# Mutating a helical minibinder against endoribonuclease YbeY

The surface this binder covers on endoribonuclease YbeY is a stretch of β-sheet bordered by a helix and several loops. It is largely aromatic and aliphatic, with some polar groups among the hydrophobic ones. The binder is a 63-residue protein with three helices.

Target sequence: MLLIGIVALTGLDLSLRFSFDSQRNFVFEYPFIDRIFVKTVLNATLLNAGHAARFDLFLEVLLIHDKEMEHYTQHYGPEPGPTNVLSFPLLSLDQILNFSMDIPLPLGTVLLGFPYITKEIQKYHFDPQAYIARLLIHGILHLLGYDHVKVKEREVMEALEKNVCTHLGYDWRPL

Starting binder: MSKEQKKVLNEMQILFLLSFIEVYKGMIKDEKKADKKVKKLLKIVEENRGNAQKILKKQLKVM

In silico complex, binder last:
Amino acid sequence: MLLIGIVALTGLDLSLRFSFDSQRNFVFEYPFIDRIFVKTVLNATLLNAGHAARFDLFLEVLLIHDKEMEHYTQHYGPEPGPTNVLSFPLLSLDQILNFSMDIPLPLGTVLLGFPYITKEIQKYHFDPQAYIARLLIHGILHLLGYDHVKVKEREVMEALEKNVCTHLGYDWRPL
Amino acid sequence: MSKEQKKVLNEMQILFLLSFIEVYKGMIKDEKKADKKVKKLLKIVEENRGNAQKILKKQLKVM
């Protein structure tokens, strides 16, 4: 598996990579996905989740092919197959809140799966930028320790996602 | 957590940490200071592996 990354980091605060199997389609179909977009979404998510401003964060966002996503999903759930977003956290919420090392905060990795996302955008007539922002918010909230197994937890997470989308001027709709 | 689930989690954490270490060491002039901090981070990450597995597993339950 070959991963091609475009790293548009402002110092140590962001890493953005693209899957080789999805090569040029990402560039032409979703040109808005860049470091500025991800940083804007990240900062809005952190603010609305009640985190103090942190300035040295390391977040990795990987745009991967559905086959690569299947590799990660096949062993975790009752249904095999790709999904739209999956997050790999490094730290617990307590460790994030109490992080005192003089290094950038290593937040973790968010995977976005294609063409799975493209098919959802087409099926539900989503605005591509709004929907991909929503998925990224969802993934970042998981890195921060949020989940959606219990109804109350899902309601909290969905409310945060909606609030961040509203803050950024993106339309948010339930599926 | 199954053996394969642990392998996949380890794979992603290693890739992330390699990427982080490369960028972080590129910005730091004092290599011994950087190495010491990286070793401390690796210990913290190892202590959190159970939580990371739990979070990953929860993401897939609602799929």

All structures and binding outcomes described here come from computation, and none has been measured.

At the start, the binder's first helix runs from target His75 and Tyr76, across Phe88 and Phe58 in the sheet, to the loop carrying Ile103 and Pro104. Its second helix meets that loop and target Leu90, while its third lies near target Leu86 and His142. Each variant is made from the incumbent, the best design so far, and compared with it. Mutations always refer to the binder.

## p.Gln13Leu

With p.Gln13Leu, predicted binding is essentially unchanged. Binder Gln13, in the first helix, rests against target Leu90 without forming a hydrogen bond, and leucine only grazes the same residue. The amide seems to contribute little in this setting. The starting design remains the incumbent.

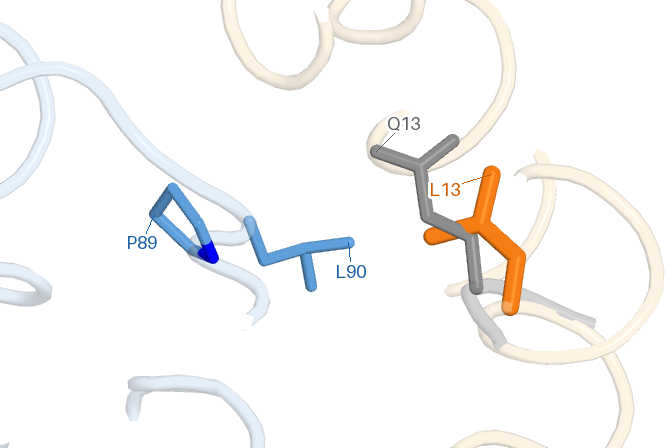
Binder p.Gln13Leu beside target Pro89 and Leu90, with the old side chain in gray, the new one in orange and target residues in blue. In every panel, a dashed line is a polar contact in that particular model; the text follows the consensus of the predictions, so the two can differ.

## p.Leu41Thr/p.Val62Thr

The modelled interaction gets weaker with p.Leu41Thr/p.Val62Thr, and the pair is dropped. Leu41, in the binder's second helix, sits against target Ile103 and Pro106, which the shorter threonine scarcely reaches. In the third helix, Thr62 keeps valine's contact with target His148 and adds a hydrogen bond to it. Lost hydrophobic contact at position 41 is the likelier cause, although the mutations are not separated.

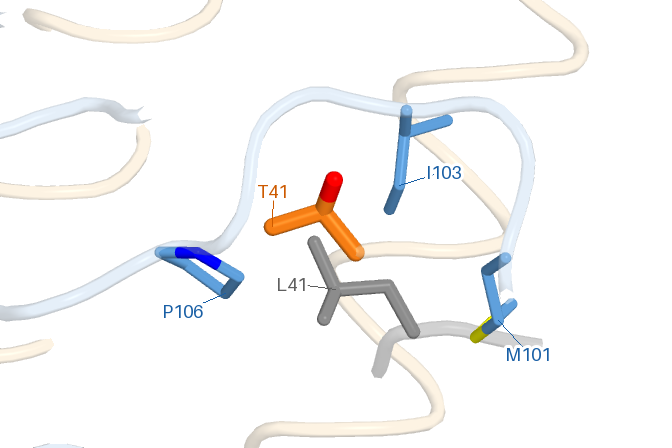
Binder p.Leu41Thr with target Met101, Ile103 and Pro106.

## p.Gln13Arg/p.Phe16Leu

The variant p.Gln13Arg/p.Phe16Leu ranks about level with the incumbent, which stays. Binder Arg13 makes only glancing contact with target Leu90. Binder Phe16, midway along the first helix, lies among target Phe58, Glu60, Leu90, Pro106 and Gly108, and leucine keeps all of these but Pro106. This suggests that the phenyl ring offers little here that a smaller hydrophobe cannot.

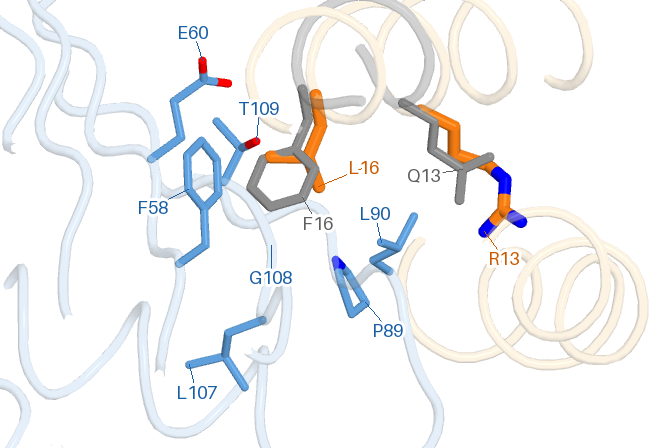
Binder p.Gln13Arg/p.Phe16Leu among target residues including Phe58, Glu60, Leu90 and Gly108.

## p.Leu9Glu/p.Tyr24Ala

Predicted affinity decreases with p.Leu9Glu/p.Tyr24Ala, so neither is kept. Binder position 9 only brushes target Tyr76 and Phe88, as either leucine or glutamate. Further along the first helix, Tyr24 covers target Ile103 and Pro104, whereas alanine makes no lasting contact. Binder Lys37 also loses its hydrogen bond to the backbone of target Asp102. Uncovering this loop may explain the result, though the new charge could contribute.

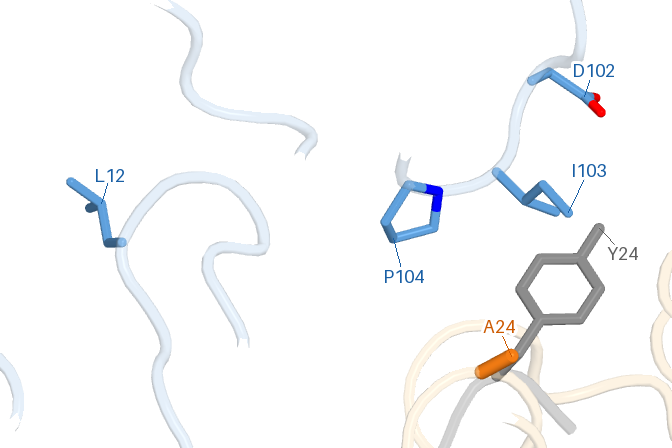
Binder p.Tyr24Ala with target Leu12, Asp102, Ile103 and Pro104.

## p.Val45Ile

The conservative p.Val45Ile leaves predicted binding about the same and is not adopted. Both side chains reach from the second helix to target Leu90, so the extra carbon appears to find nothing new to bury.

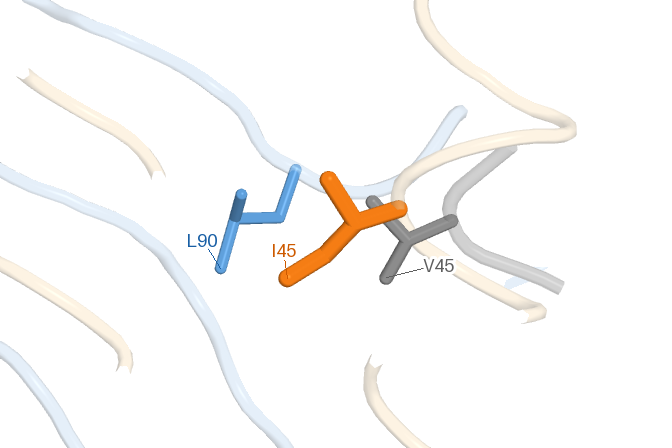
Binder p.Val45Ile next to target Leu90.

## p.Tyr24Arg/p.Met63Leu

The variant p.Tyr24Arg/p.Met63Leu ranks worse and is set aside. In the incumbent, binder Tyr24 lies on target Ile103 and Pro104, and the binder's terminal Met63 touches target Thr83. The variant cannot be placed reliably on the target, so its contacts are unknown. Arginine may suit that hydrophobic loop poorly, but this is conjecture.

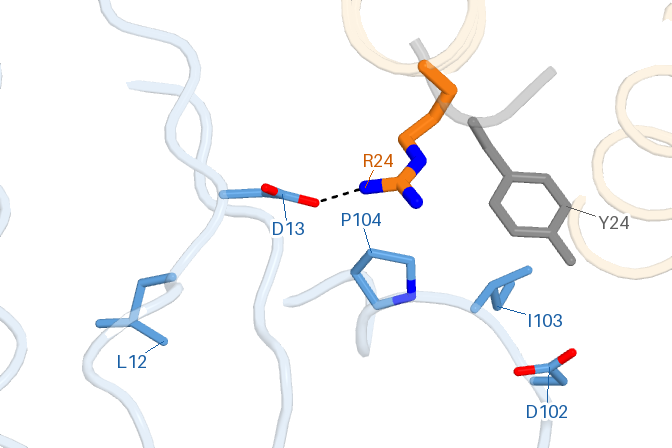
Binder p.Tyr24Arg near target residues including Asp102, Ile103 and Pro104.

## p.Phe16His

Predicted binding is much stronger with p.Phe16His, which becomes the incumbent. Histidine keeps the phenylalanine's contacts with target Phe58, Glu60, Leu90, Pro106 and Gly108, and adds hydrogen bonds to Glu60 and the Gly108 backbone. Nearby, binder Gln13 gains a hydrogen bond to the backbone of target Pro89.

This part of the sheet holds a carboxylate and backbone polar groups within hydrophobic surroundings. A phenyl ring covers them without offering a partner, while imidazole is similarly flat and has nitrogens that can donate or accept hydrogen bonds. That match probably accounts for the gain.

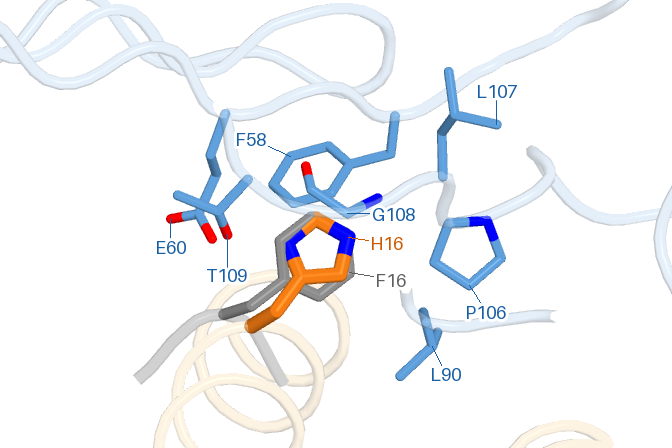
Binder p.Phe16His among target residues including Phe58, Glu60, Pro106 and Gly108.

## p.Leu9Lys/p.Met12Ile

With p.Leu9Lys/p.Met12Ile, predicted affinity decreases sharply, and the incumbent stands. Binder Leu9 by now leans on target Tyr76 and Phe88, but lysine keeps only Tyr76. Binder Met12 spans target Tyr72, Phe88 and Thr109, and the shorter, branched isoleucine misses Thr109. Binder Val8 also comes off target Phe88. Both mutations plausibly loosen the fit on this aromatic patch.

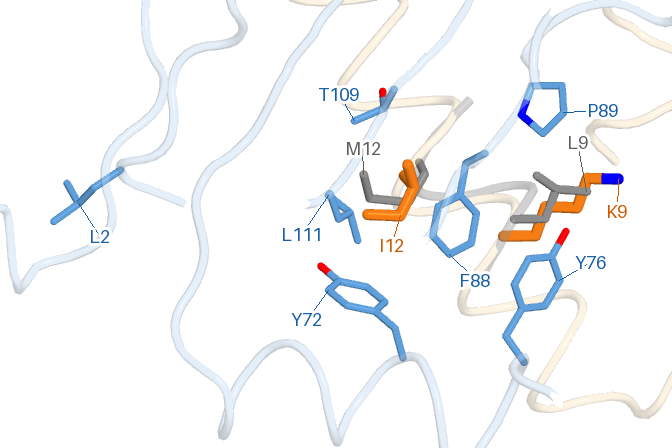
Binder p.Leu9Lys/p.Met12Ile with target residues including Tyr72, Tyr76, Phe88 and Thr109.

## p.Ile14Val/p.Arg49Lys

The modelled interaction gets much stronger with p.Ile14Val/p.Arg49Lys, and both mutations join His16 in the incumbent. Neither binder position 14, in the first helix, nor 49, in the loop after the second, makes persistent target contact before or after.

The binder does shift, bringing its Met27 onto target Ile103 and Pro104 and letting its Gln53 hydrogen-bond to the backbone of target Leu90. In this model the third helix lies along target Leu90, Phe99 and Ile103, a different footing from the one it has at the start. An indirect effect on helix arrangement is possible, but contacts at the mutated sites do not explain the gain, and neither mutation can be credited alone.

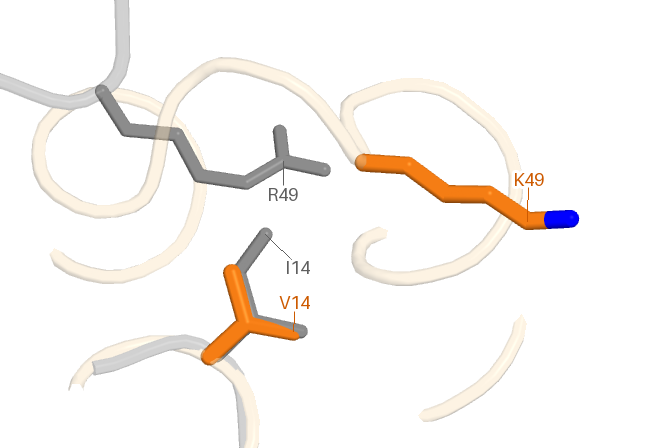
Binder p.Ile14Val/p.Arg49Lys, with no target residue near enough to be shown.

## p.Gln5Lys/p.Met27Glu

Predicted binding is greatly reduced by p.Gln5Lys/p.Met27Glu, which is discarded. At opposite ends of the first helix, binder Gln5 touches target Tyr76 and binder Met27 covers target Ile103 and Pro104. Neither charged replacement holds a contact, and the binder adopts a different pose. A carboxylate seems a poor partner for those nonpolar loop residues, though either mutation could be responsible.

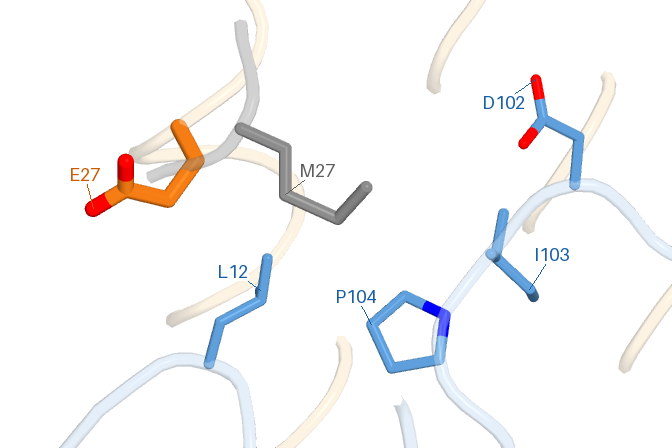
Binder p.Met27Glu with target Leu12, Asp102, Ile103 and Pro104.

## p.His16Ile/p.Val23Asn

The variant p.His16Ile/p.Val23Asn ranks far worse and is not retained. Binder Ile16 still touches target Phe58, Glu60, Leu90 and Gly108, but loses Pro106 and the histidine's hydrogen bonds. Binder Asn23 stays against target Phe58, placing an amide where valine offers a nonpolar surface. The binder also docks differently. Each site appears to receive the chemistry better suited to the other.

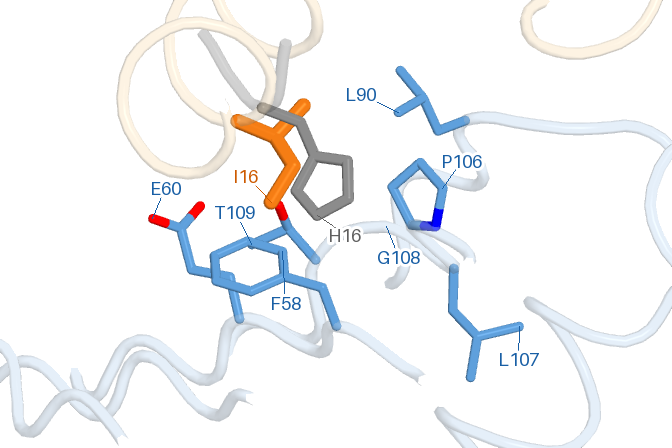
Binder p.His16Ile among target residues including Phe58, Glu60, Leu90 and Gly108.

## p.Leu17Tyr/p.Val23Ile

With p.Leu17Tyr/p.Val23Ile, predicted binding is much weaker, so the incumbent stays. Binder Leu17 touches target Leu90, and tyrosine finds no stable contact in its place. Binder Ile23 keeps target Phe58 and also reaches target Val7. As the pose shifts, binder Met27 leaves target Ile103 and binder Leu60 leaves target Phe99. Extra bulk at one or both first-helix sites may disturb the seating.

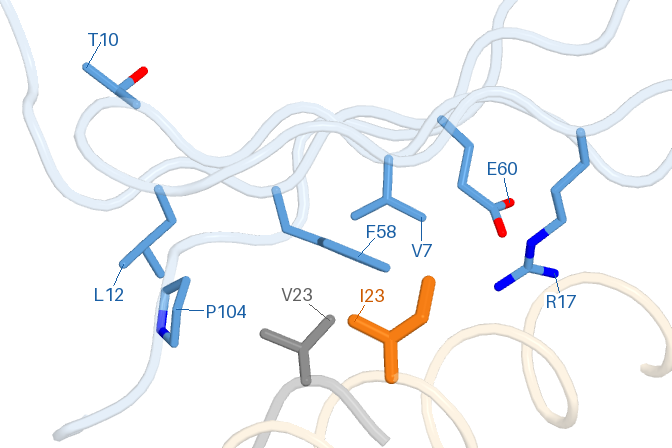
Binder p.Val23Ile with target residues including Val7, Thr10, Phe58 and Pro104.

## p.Glu4Leu

On its own, p.Glu4Leu makes the modelled interaction much weaker and is rejected. Binder Glu4, near the start of the first helix, lies against target His75, and leucine loses that contact. The binder shifts, with its Gln5 and Val8 leaving target Tyr76. An acidic side chain may help position this end of the helix beside the histidine, although no salt bridge is seen.

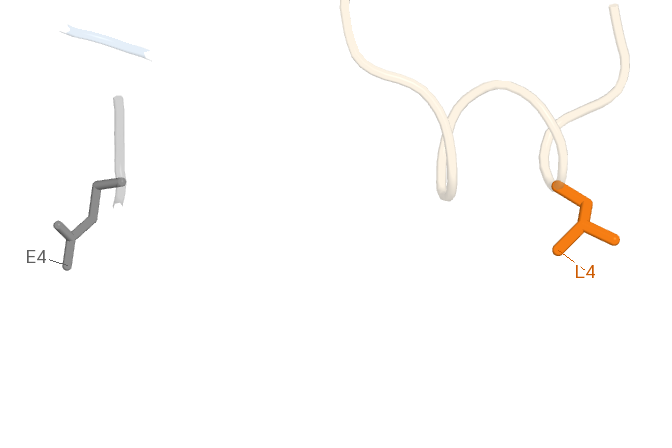
Binder p.Glu4Leu, with the old binder overlaid on the new pose and no target residue close enough to draw.

## p.Met63Gln

Predicted affinity decreases steeply with p.Met63Gln, so methionine stays. In the incumbent this last binder residue rests on target Ile103, while glutamine, similar in length but polar, has no settled contact. The pose shifts, taking binder Met27 off the same loop and breaking the bond from binder Gln53 to target Leu90. The methionine probably acts as a hydrophobic anchor for the third helix.

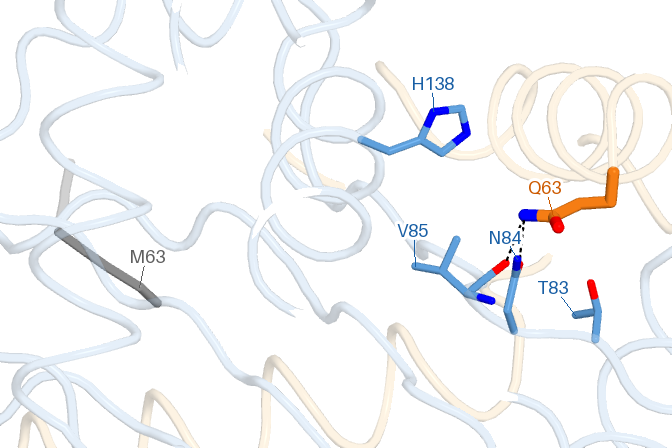
Binder p.Met63Gln, with the old binder overlaid on the new pose, near target Thr83, Asn84, Val85 and His138.

## p.Gln13Leu on the current incumbent

This time p.Gln13Leu ranks far worse, and it is not kept. Leucine preserves the contact with target Leu90 but cannot make glutamine's hydrogen bond to the backbone of target Pro89. The pose shifts, and binder His16 loses target Pro106. The same mutation is neutral in the starting design, which lacks that bond, suggesting that the amide matters once it has a partner.

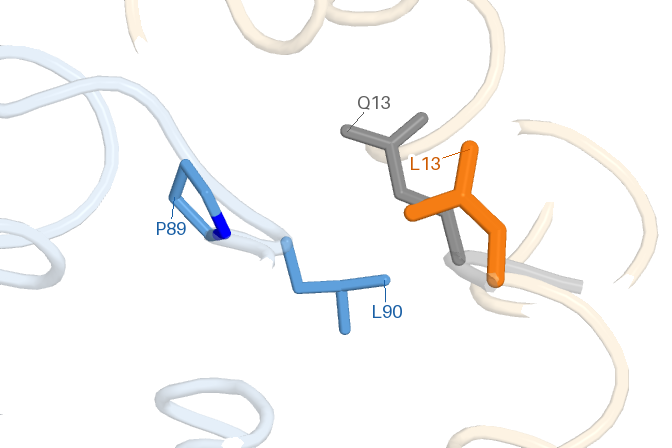
Binder p.Gln13Leu with target Pro89 and Leu90.

## p.Glu4Asp/p.Leu56Tyr

Predicted binding is practically unchanged by p.Glu4Asp/p.Leu56Tyr, and the incumbent holds. Binder Asp4 maintains the contact with target His75, consistent with a preference for an acid there. In the third helix, tyrosine trades the contact of Leu56 with target Leu90 for target Leu91 and Pro106, apparently an even exchange.

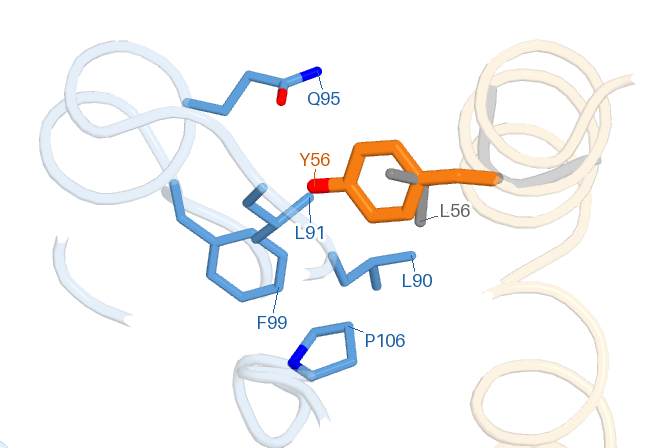
Binder p.Leu56Tyr with target Leu90, Leu91, Gln95, Phe99 and Pro106.

## p.Met12Ile/p.His16Phe

The modelled interaction gets far weaker with p.Met12Ile/p.His16Phe, and neither is carried forward. The binder takes a different pose, in which its Ile12 keeps target Tyr72 and Phe88 but swaps Thr109 for Leu111. Binder Phe16 loses target Leu90 and the hydrogen bonds to Glu60 and Gly108. This fits the earlier gain from histidine, but Ile12 has now appeared in two poorly ranked variants and may share the blame.

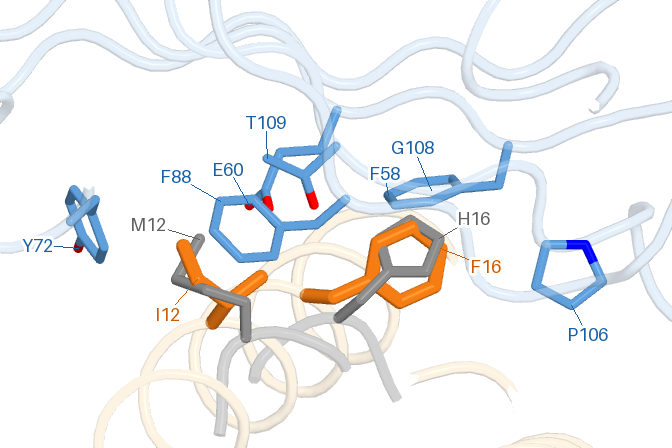
Binder p.Met12Ile/p.His16Phe with target residues including Glu60, Tyr72, Phe88 and Gly108.

## p.Gln13Trp/p.Leu60Trp

With p.Gln13Trp/p.Leu60Trp, predicted binding is sharply reduced, and the incumbent remains. Binder Trp13 retains both the contact with target Leu90 and the hydrogen bond to the Pro89 backbone. Binder position 60, however, leaves target Phe99 for His138, His142, Arg154 and Met157, with its backbone hydrogen-bonding to His138. The pose shifts, and binder Gln53 loses its bond to target Leu90. Displacement of the third helix may outweigh the new contacts, although bulk at position 13 could also matter.

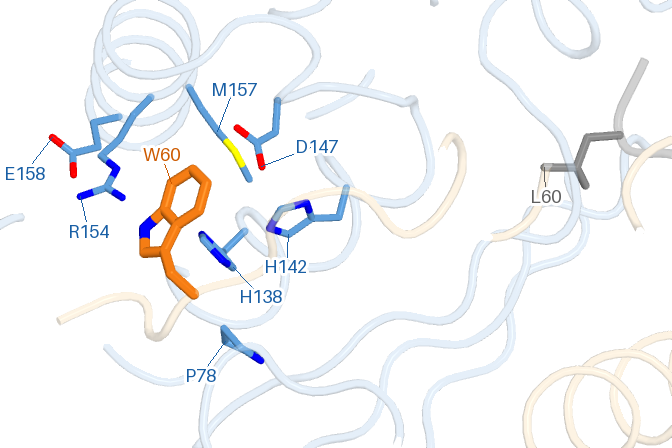
Binder p.Leu60Trp, with the old binder overlaid on the new pose, among target residues including His138, His142, Arg154 and Met157.

## The design carrying p.Ile14Val/p.Phe16His/p.Arg49Lys

The best design overall carries p.Ile14Val/p.Phe16His/p.Arg49Lys. Its predicted binding is far stronger than that of the start, and its interface is modelled with confidence.

Final binder: MSKEQKKVLNEMQVLHLLSFIEVYKGMIKDEKKADKKVKKLLKIVEENKGNAQKILKKQLKVM

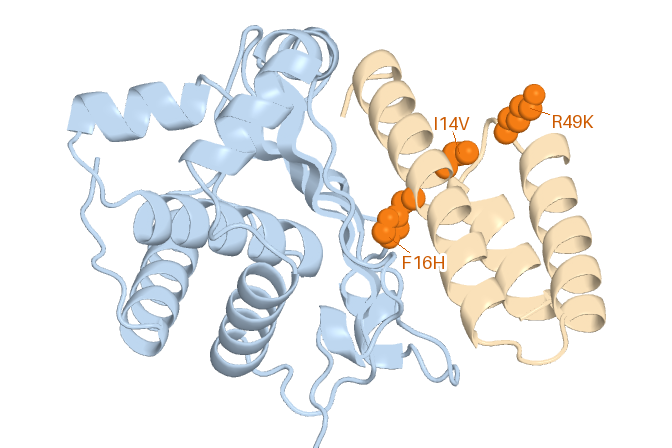
The whole final complex, with the target in pale blue, the binder in pale orange and the side chains from p.Ile14Val/p.Phe16His/p.Arg49Lys as orange spheres.

The predictions favor a first helix that combines a hydrogen-bonding center with hydrophobic flanks. Binder His16 pairs with target Glu60 and the Gly108 backbone, and binder Gln13 with the backbone of target Pro89. Single mutations support both choices. Binder Ser19 also bonds to target Glu60, but is untested.

On one flank, binder Val8, Leu9 and Met12 cover the aromatic patch of target Tyr72, Tyr76 and Phe88, with an acid at binder position 4 beside target His75. On the other, binder Leu17, Phe20, Val23, Tyr24 and Met27 supply nonpolar surface to target Leu90, Phe58 and the Ile103 loop. The third helix and tail add hydrogen bonds from binder Gln53 and hydrophobic contacts from Leu56, Leu60 and Met63. Binder Val14 and Lys49 are favored as a pair, for reasons that remain unclear.

The clearest things to avoid, by these predictions, are purely nonpolar side chains at binder positions 4, 13 and 16, and a polar replacement for Met63. Paired mutations argue less directly against charge at binder positions 9 and 27, branching at 12, asparagine at 23, loss of the ring at 24, and large aromatics at 17 and 60.